Side-chain replacements in an antibody Fv modelled against a sedge BTB/POZ and MATH domain protein

The surface covered by the binder is a set of β-strands, their adjoining loops and the edge of a helix, where aromatic and aliphatic side chains lie among charged ones. It belongs to BTB/POZ and MATH domain-containing protein 3 of Carex littledalei, and the sequence used may represent a single domain. All structures and effects described here are computed predictions, and no binding was measured.

Target sequence: MESVAVASITEGSPDAIEWHCFDYDITFENYSVLRVLEPGQCAVSEEFVGGKYNWELHYFPNGSIDENNEGHSSVFLKRSNNVTWFNPVIKTRFHITMHHNSFGYDVNTVIVCPLDPSVHTFCNKNPIWGFNRFISKSIVEKYCWDKSKDCIKLRCYIWVTKEFSSGVKRRVRKREGSEDSQ

Starting Fv: VH: QVHLVQSGAEVKEPGSSVTVSCKASGGTLRNSAISWVRQAPGQGLEWMGGIFPISGSATSAQRFQGRVTFTADESTTTVYMDLSSLRSDDTAVYYCARLRILEILENVVLLGPGFDSWGQGTLVTVSS VL: EIVMTQSPATLSLSSGERATLSCRASRSIGSFLAWYQQKPGQAPRLLIYDASKLATGFSARFAGSGSGTEFTLTISSLQSEDSAIYYCQQVKSIFSITFGQGTKVEIK

Predicted structure:
């Protein structure tokens, strides 16, 4: 209900007053098939809704770069948008974890990577951000691949807020629909 | 075994800030993810957020965003919770608690199964 | 956020009786569940981890069970020292950890 937020900007800080936080469980089925995708090829999750926006994950089992990404997988979060006239600019922080009771361990584990997220600005021009160097393939296959269900399970944590410039906001008046000819 | 020792009780006025420290002894902060959990009088446990001291990466629970900051000092094996803009409903016992890091692999950590070590608690009273 | 709901709020039993405490998660958490015991004036103690594994220092009278969304803590023969508040906790969502509201166990 309350639309008024006081945002402050300090050097080196994203000064959102409030982050809207949501999370989703994402399962990529048929990992035995996915693991043989070429570098640069990905599996794409079902679309999910968060913070009034549509999102999907792109998971690259062999990395997003042709040279096998030094043995690391990649994962990217994409903001989906079906309307070209609407270009919200949003700051987003996100983490992605994998979860599995690892073969050979007697306890459940949560695998966190990376520990140190960064804030990204999503817009129509830059709708996809992520981690080129995610969890290495050897770690995924040793600790995360549920061989009985042949899947990997991820949890995506997303915090969104409006982008806020520390400088002058410019307002550009447009005349497109009001052809007063003149 | 890690033993967590917290700073002493504090009495604060509304609108002020408090810093609670949590010092690890008998171990290192490297193998720990440190969370902060508070408990208002007669109430249950409320997770406030935490920090991975090995990297300095911290996260706050949504209800405390903008008011709480977590930091770590590896040289003294101490983590800190700073809570600002105090109000009377912040009166609580504040605990630090450890989630054990089972293994560090490259840029990932494998986390253990629960808070296996707790500080003794720090009572913060905000006068109303 | 994963909401953890405990029942009953209070469980008053005689010494030697079997206590059964319930914990429900709003979403599946697999076996990423812990139970804690908290006595008055003390910090919580880890009692059960991974839904069913007993922590060091607790009697085998304590047993945890369940997976997914439904979990149970059982005390097979209630002793006076078991009078405490018991909390369940999910650790699947590590950036949004949540606890149940607690079940107080009393000895009549």
């Amino acid at each position: 209900m309350e639309s008024v937020a006081v945002a402050s900007i300090t050097e080196g800080s994203p000064d959102a007053i409030e982050w809207h936080c949501f999370d989703y469980d994402i399962t990529f089925e048929n990992y035995s098939v996915l693991r043989v995708l070429e570098p640069g090829q990905c599996a794409v999750s079902e679309e999910f809704v968060g913070g009034k926006y549509n999102w999907e994950l792109h998971y690259f089992p062999n990395g997003s770069i042709d040279e096998n990404n030094e043995g690391h997988s990649s994962v990217f979060l994409k903001r989906s948008n079906n309307v070209t006239w609407f270009n919200p600019v949003i700051k987003t922080r996100f983490h992605i974890t994998m979860h599995h009771n690892s073969f050979g361990y007697d306890v459940n584990t949560v695998i966190v990577c990376p520990l140190d997220p960064s804030v990204h600005t999503f817009c129509n021009k830059n709708p996809i951000w992520g981690f080129n160097r995610f969890i290495s393939k050897s770690i995924v296959e040793k600790y995360c691949w549920d061989k009985s269900k042949d899947c990997i399970k991820l949890r995506c944590y997303i915090w969104v807020t409006k982008e806020f410039s520390s400088g002058v906001k410019r307002r550009v008046r447009k005349r497109e629909g009001s052809e007063d000819s003149q | 075994q890690v033993h967590l020792v917290q700073s002493g009780a504090e009495v604060k006025e509304p609108g002020s800030s408090v810093t609670v420290s949590c010092k690890a002894s008998g171990g290192t902060l490297r193998n720990s993810a440190i969370s902060w959990v508070r408990q208002a009088p007669g109430q249950g446990l409320e997770w406030m957020g935490g920090i991975f001291p090995i990297s300095g990466s911290a996260t706050s629970a949504q209800r405390f965003q903008g008011r709480v900051t977590f930091t770590a000092d590896e040289s003294t094996t101490t983590v800190y919770m700073d809570l600002s803009s105090l109000r009377s409903d912040d009166t609580a016992v504040y605990y630090c608690a450890r989630l054990r890091i089972l293994e560090i692999l490259e840029n990932v950590v494998l986390l253990g199964p629960g808070f296996d070590s707790w500080g003794q608690g720090t009572l913060v009273t905000v006068s109303s | 956020e994963i909401v953890m709901t405990q029942s009953p709020a209070t469980l008053s039993l005689s010494s030697g009786e079997r206590a059964t405490l319930s914990c429900r998660a709003s979403r599946s958490i697999g076996s990423f569940l812990a139970w804690y015991q908290q006595k008055p004036g003390q910090a919580p103690r880890l009692l059960i981890y991974d839904a069913s594994k007993l922590a060091t220092g607790f009697s085998a009278r304590f047993a945890g069970s369940g997976s997914g969304t439904e979990f149970t803590l059982t005390i097979s023969s209630l002793q006076s020292e078991d009078s405490a508040i018991y909390y369940c906790q999910q650790v699947k969502s590590i950036f949004s950890i949540t606890f149940g509201q607690g079940t107080k166990v009393e000895i009549k």

Binder residues are marked heavy or light and numbered sequentially along each chain; unmarked residues belong to the target. Each trial modifies the best design so far, called the template, and is compared with it.

In the first trial, heavy Ser55Gln leaves predicted binding essentially unchanged. Serine and glutamine both rest against Leu115 at this CDR-H2 position, so the longer amide finds no new partner. The starting design remains the template.

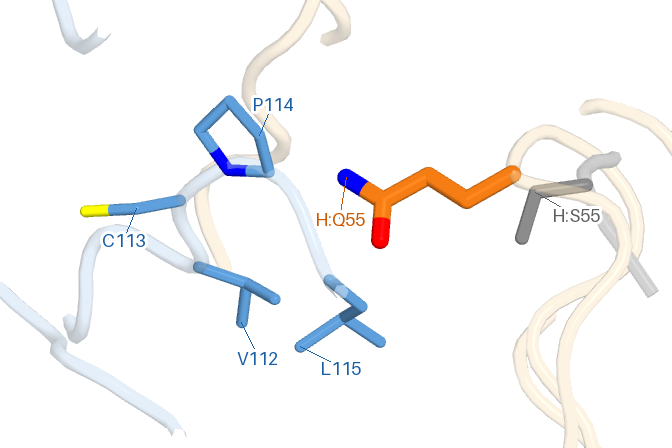
Heavy Ser55Gln near Val112, Cys113, Pro114 and Leu115, with the old side chain overlaid in gray, the new one in orange and target residues in blue. Throughout, dashed lines are the polar contacts of just the one model drawn; the text counts only contacts that most of the models share.

Light Lys92Tyr, in CDR-L3, is predicted to improve binding. The lysine forms a salt bridge with Asp25 but also brings its positive charge close to Arg155. Tyrosine hydrogen-bonds to Asp25 and lies against Asp25, His99 and Arg155. A neutral ring probably suits this patch of mixed charge because it satisfies the acid without repelling the arginine. This design becomes the template.

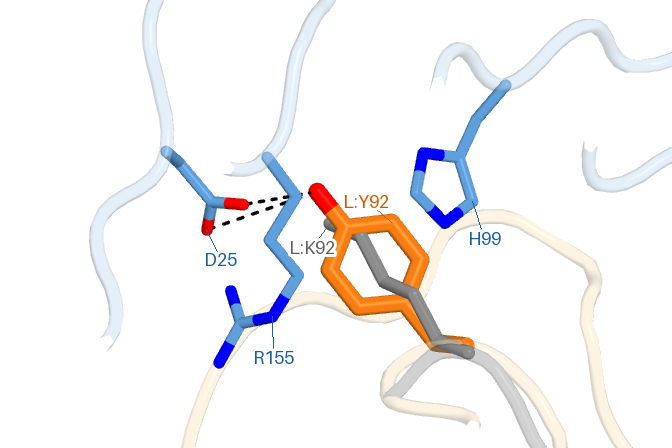
Light Lys92Tyr with Asp25, His99 and Arg155.

With light Tyr92Trp, the modelled interaction is about as strong as before. The indole also donates a hydrogen bond to Asp25 and covers the same residues, suggesting that either aromatic donor serves. Tyrosine is retained.

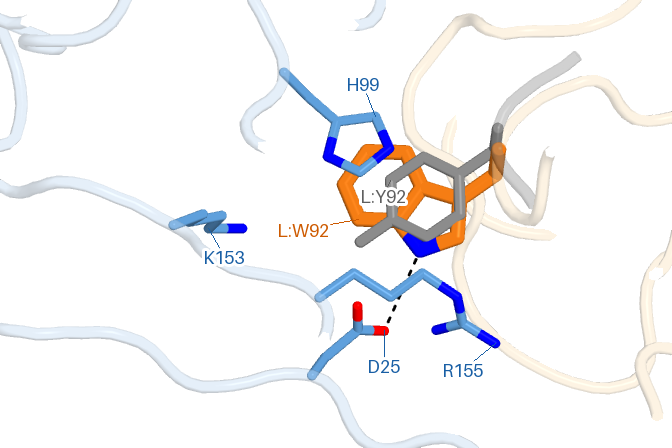
Light Tyr92Trp with Asp25, His99, Lys153 and Arg155.

The next trial pairs light Phe32Tyr with light Ser96Phe, and predicted binding is stronger. In CDR-L1, the tyrosine keeps much of the phenylalanine's packing, on His99, Asn108, Thr109 and Val110, while adding hydrogen bonds to the backbone of His100 and Thr109. In CDR-L3, a serine with no lasting contact gives way to a ring that meets Cys21, Phe22, Asp23, Tyr157 and Trp159. Either the polar anchoring or the added nonpolar burial could be responsible, and both replacements enter the template.

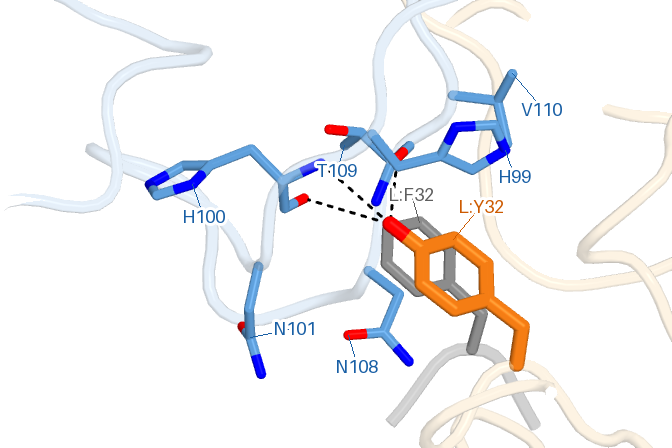
Light Phe32Tyr with His99, His100, Asn101, Asn108, Thr109 and Val110.

Heavy Glu103Trp and heavy Leu111His, both in CDR-H3, together are predicted to impair binding severely. The glutamate hydrogen-bonds to Tyr105, while the leucine packs on Val112 and pairs its backbone with that of Val110, as neighbouring β-strands do. Neither new residue holds a steady contact, and the Fv adopts a different pose. Loss of the strand pairing is a plausible cause, though the two effects cannot be separated. The template is unchanged.

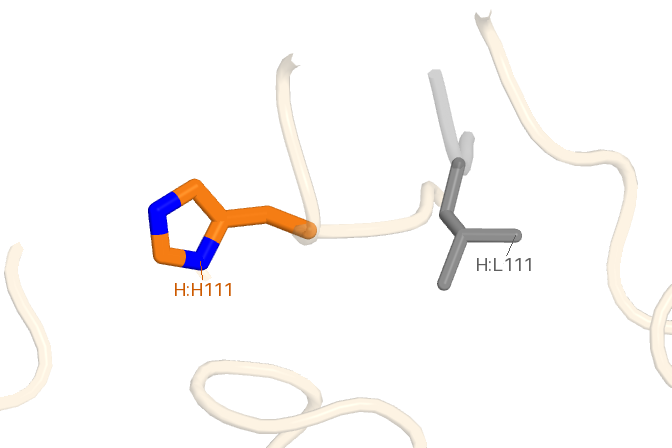
Heavy Leu111His, with the old binder laid onto the new pose and no target residue close enough to draw.

The combination of heavy Val108Leu, light Asp50Tyr and light Phe95Thr is far inferior by the score and is discarded. In the template, the valine touches Cys113, Ile135 and Ile139, the CDR-L2 aspartate hydrogen-bonds to Asn108, and the phenylalanine lies on His95, Tyr157 and Trp159. The variant cannot be placed reliably on the target, so its contacts offer no explanation.

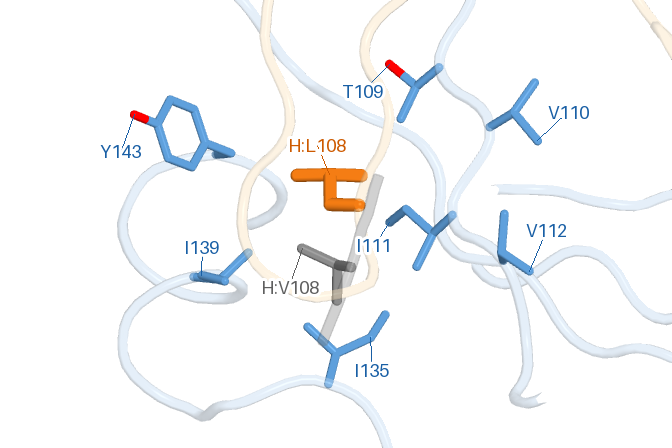
Heavy Val108Leu with Thr109, Val110, Ile111, Val112, Ile135, Ile139 and Tyr143.

When heavy Val108Thr, light Tyr32Thr and light Tyr92Lys are combined, the modelled interaction gets weaker. Heavy Thr108 only grazes the nonpolar residues that valine packs against, and light Thr32 loses the tyrosine's packing and hydrogen bonds. Light Lys92 forms the Asp25 salt bridge but again sits near Arg155, and the pose shifts. The outcome agrees with the earlier preference for tyrosine at light 92, although the other replacements may contribute. None is kept.

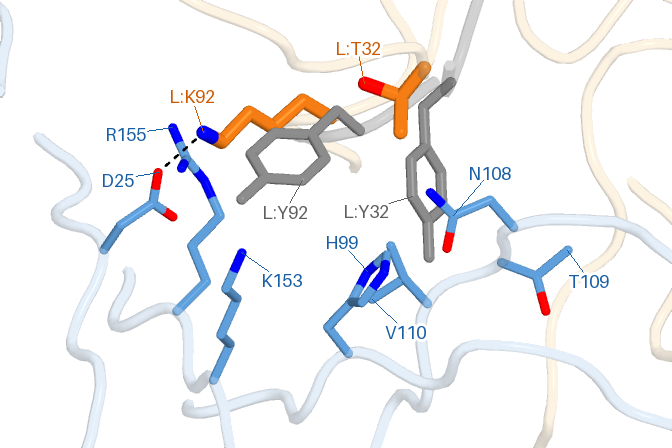
Light Tyr92Lys and light Tyr32Thr with Asp25, His99, Asn108, Thr109, Val110, Lys153 and Arg155.

Heavy Ser55Asn, heavy Pro113Leu and light Phe96Lys jointly weaken predicted binding. The asparagine stays on Leu115, and the leucine trades the proline's contact with Val107 for Asn108, Thr109 and Val110. The lysine gains a salt bridge with Asp23 but gives up Phe22, Tyr157 and Trp159. An ion pair may be poor compensation for that aromatic packing, and removing proline may also loosen CDR-H3. The template stands.

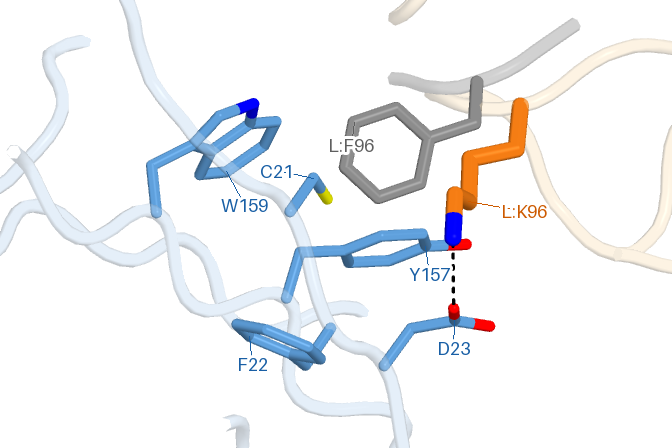
Light Phe96Lys with Cys21, Phe22, Asp23, Tyr157 and Trp159.

A trial of heavy Thr59Glu, light Tyr49Phe and light Phe96Leu is level with the template by the score. In CDR-H2, glutamate turns a hydrogen bond with Arg93 into a salt bridge and also reaches His95. The framework ring at light 49 touches Val107 with or without its hydroxyl. Leucine keeps Cys21, Asp23 and Tyr157 but loses Phe22 and Trp159. Gains and losses may cancel, and the set is not adopted.

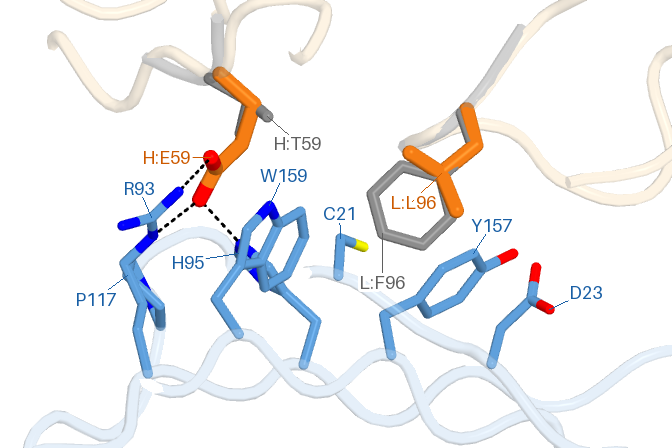
Light Phe96Leu and heavy Thr59Glu with Cys21, Asp23, Arg93, His95, Pro117, Tyr157 and Trp159.

Heavy Gly112Asn, in CDR-H3, is predicted to impair binding and is dropped. Glycine scarcely reaches Asn108, whereas asparagine hydrogen-bonds to its backbone and packs on Val107. However, heavy Pro113 and light Tyr49 both lose Val107, and heavy Glu103 no longer packs on Tyr105. The added side chain seems to displace its neighbours, or the loop may need glycine's backbone freedom.

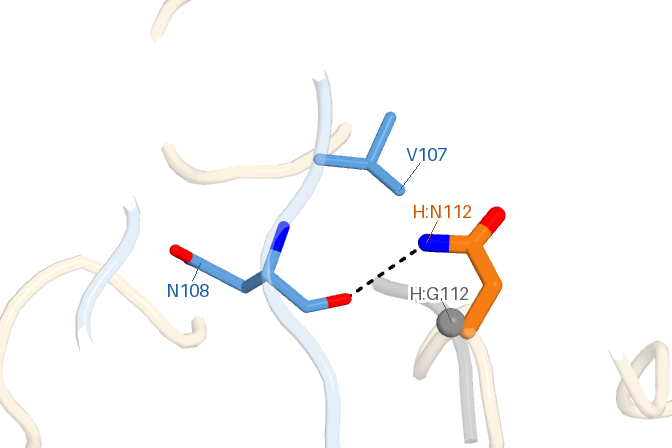
Heavy Gly112Asn with Val107 and Asn108.

After heavy Glu106Ile, predicted binding is much the same. The CDR-H3 glutamate lies against Ile139, while isoleucine merely brushes Arg133. Added hydrophobicity apparently finds no pocket here, and glutamate stays.

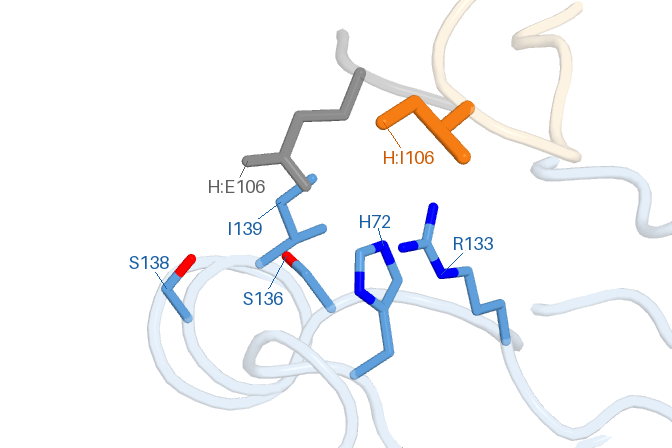
Heavy Glu106Ile with His72, Arg133, Ser136, Ser138 and Ile139.

Light Tyr32Phe, Ser93Arg and Ile94Leu make the modelled interaction weaker. Without its hydroxyl, light 32 loses the backbone hydrogen bonds to His100 and Thr109, along with its packing on His99. In CDR-L3, arginine replaces serine's hydrogen bond to Asp23 with a salt bridge, and leucine keeps the backbone bond to Tyr157 but leaves Val110. The pose shifts, perhaps because CDR-L1 is less firmly anchored, and the template is retained.

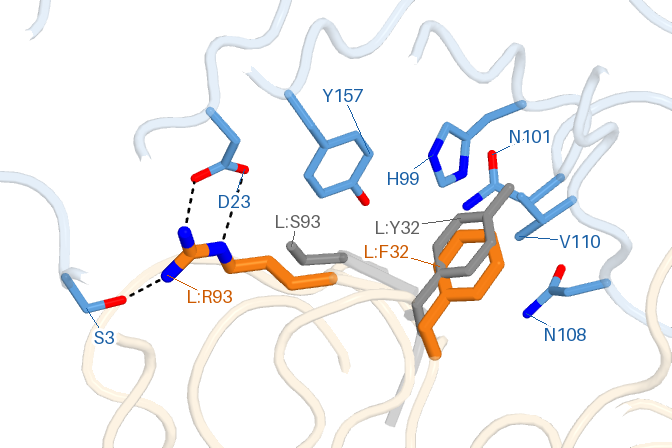
Light Tyr32Phe and light Ser93Arg with Ser3, Asp23, His99, Asn101, Asn108, Val110 and Tyr157.

Heavy Ser55Ala, Ser57Thr and Val108Ala yield a design that is superior by the score. Alanine at heavy 55 still touches Leu115, and threonine at heavy 57 preserves the hydrogen bond to that residue's backbone. Heavy Ala108 gives up the valine's packing and only skims the stretch from Val112 to Leu115, while heavy Glu106 gains a salt bridge with Arg133. The smaller side chain may let CDR-H3 settle differently, but the local contacts do not clearly explain the gain. All three pass into the template.

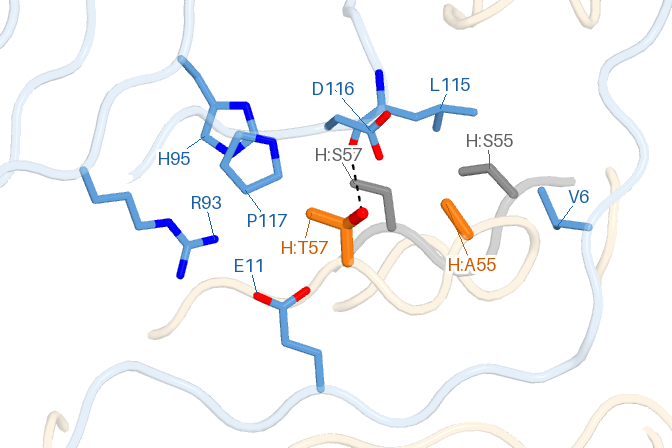
Heavy Ser57Thr and heavy Ser55Ala with Val6, Glu11, Arg93, His95, Leu115, Asp116 and Pro117.

With heavy Thr57Ser, heavy Ile104Pro and light Ser31Asn, predicted binding is much weaker. Heavy 57 loses its hydrogen bond to Leu115, and light 31 loses its backbone bond to Asn101. Heavy 104 makes no stable contact as either residue. Since serine at heavy 57 and at light 31 both occur in earlier templates, suspicion falls on the new asparagine or on proline distorting CDR-H3, though neither is isolated. The set is rejected.

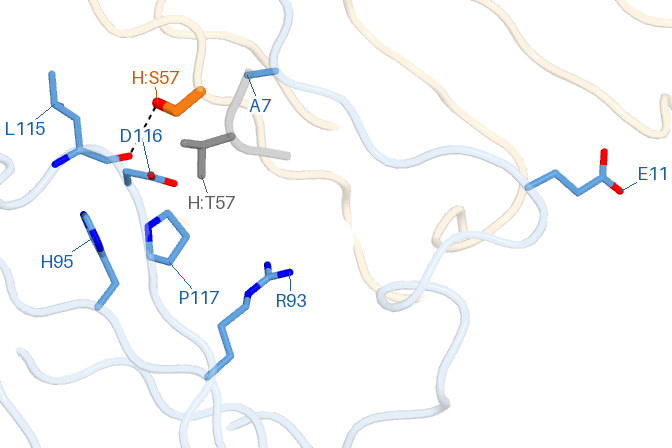
Heavy Thr57Ser with Ala7, Glu11, Arg93, His95, Leu115, Asp116 and Pro117.

Heavy Leu110Ile with light Ile94Val has no appreciable effect on predicted binding. The CDR-H3 side chain moves from Val110 and Tyr143 to Phe103 and Thr109, while light Val94 keeps the backbone bond to Tyr157 and touches Val110. These aliphatic exchanges appear to redistribute packing without improving it, so the template stays.

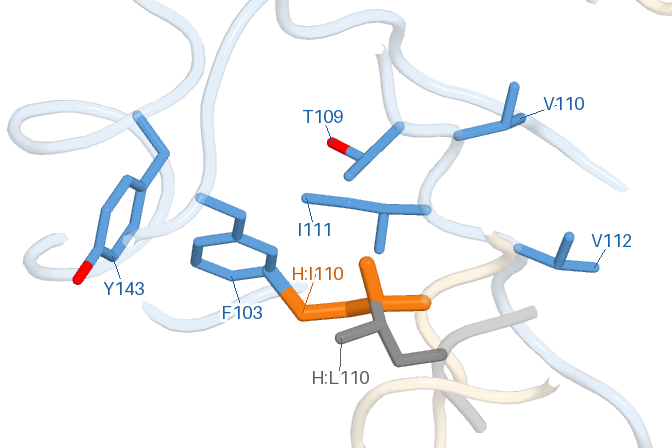
Heavy Leu110Ile with Phe103, Thr109, Val110, Ile111, Val112 and Tyr143.

Combining heavy Leu110Ile and light Ile94Val with light Ser31Arg again leaves the modelled interaction about equal to the template's. The isoleucine now meets Thr109 and Ile111, and the valine behaves as before. Light Arg31 lacks serine's backbone bond to Asn101 and hardly reaches Asn108, suggesting that this bond is dispensable. Nothing is carried forward.

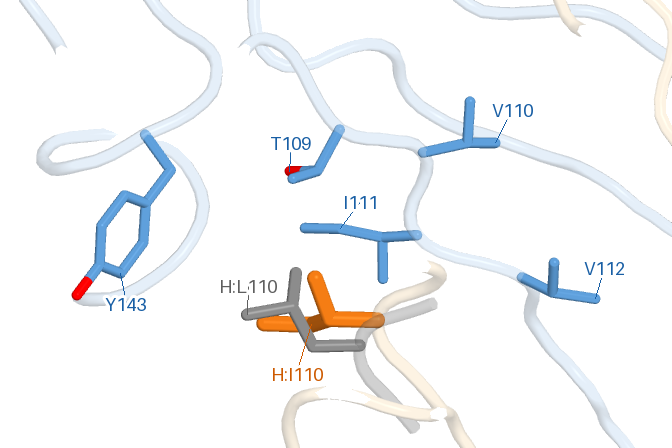
Heavy Leu110Ile with Thr109, Val110, Ile111, Val112 and Tyr143.

Light Tyr32Phe together with light Phe95Leu is predicted to impair binding greatly. Light 32 loses its hydrogen bonds to the backbone of His100 and Val110 and packs only on Asn108 and Val110. Light Leu95 retains His95 and Tyr157 but no longer reaches Cys113 or Trp159, and the pose shifts. Two anchors probably loosen at once, and neither replacement is kept.

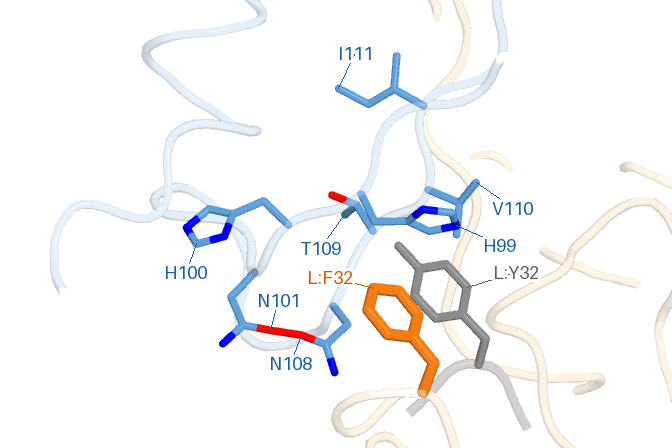
Light Tyr32Phe with His99, His100, Asn101, Asn108, Thr109, Val110 and Ile111.

The best design overall therefore carries heavy Ser55Ala, Ser57Thr and Val108Ala with light Phe32Tyr, Lys92Tyr and Ser96Phe. Its interface is modelled with confidence, and its predicted binding is far stronger than that of the starting Fv.

Final Fv: VH: QVHLVQSGAEVKEPGSSVTVSCKASGGTLRNSAISWVRQAPGQGLEWMGGIFPIAGTATSAQRFQGRVTFTADESTTTVYMDLSSLRSDDTAVYYCARLRILEILENAVLLGPGFDSWGQGTLVTVSS VL: EIVMTQSPATLSLSSGERATLSCRASRSIGSYLAWYQQKPGQAPRLLIYDASKLATGFSARFAGSGSGTEFTLTISSLQSEDSAIYYCQQVYSIFFITFGQGTKVEIK

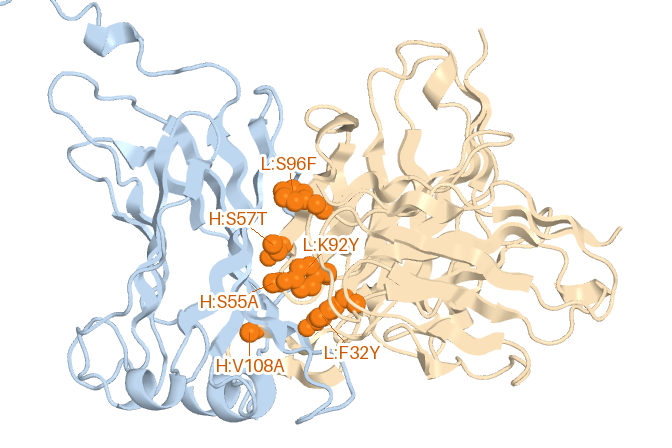
The final complex, with the target in pale blue, the binder in pale orange and side chains that differ from the start as orange spheres.

On this target, the predictions favor aromatic light-chain residues laid across the strands. Light 92 suits tyrosine or tryptophan, which can bond to Asp25 without placing a positive charge beside Arg155; this is the only gain traced to a single replacement. Evidence from combined replacements favors tyrosine at light 32, to reach the backbone around His100, and phenylalanine at light 95 and 96, to cover Tyr157 and Trp159, although leucine at 96 is tolerated in one combination.

In the heavy chain, the favored design pairs the backbone of Val109 and Leu111 with the target strand from Ile111 to Cys113. It has alanine at heavy 108, an aliphatic residue at heavy 110 and glycine at heavy 112, while Phe52, Ile54, Ala55 and Thr57 of the same chain surround Leu115. The predictions argue against removing the light 32 hydroxyl, shrinking light 95, crowding heavy 112 or disturbing the CDR-H3 strand pairing, and they show no benefit from trading aromatic packing for a salt bridge.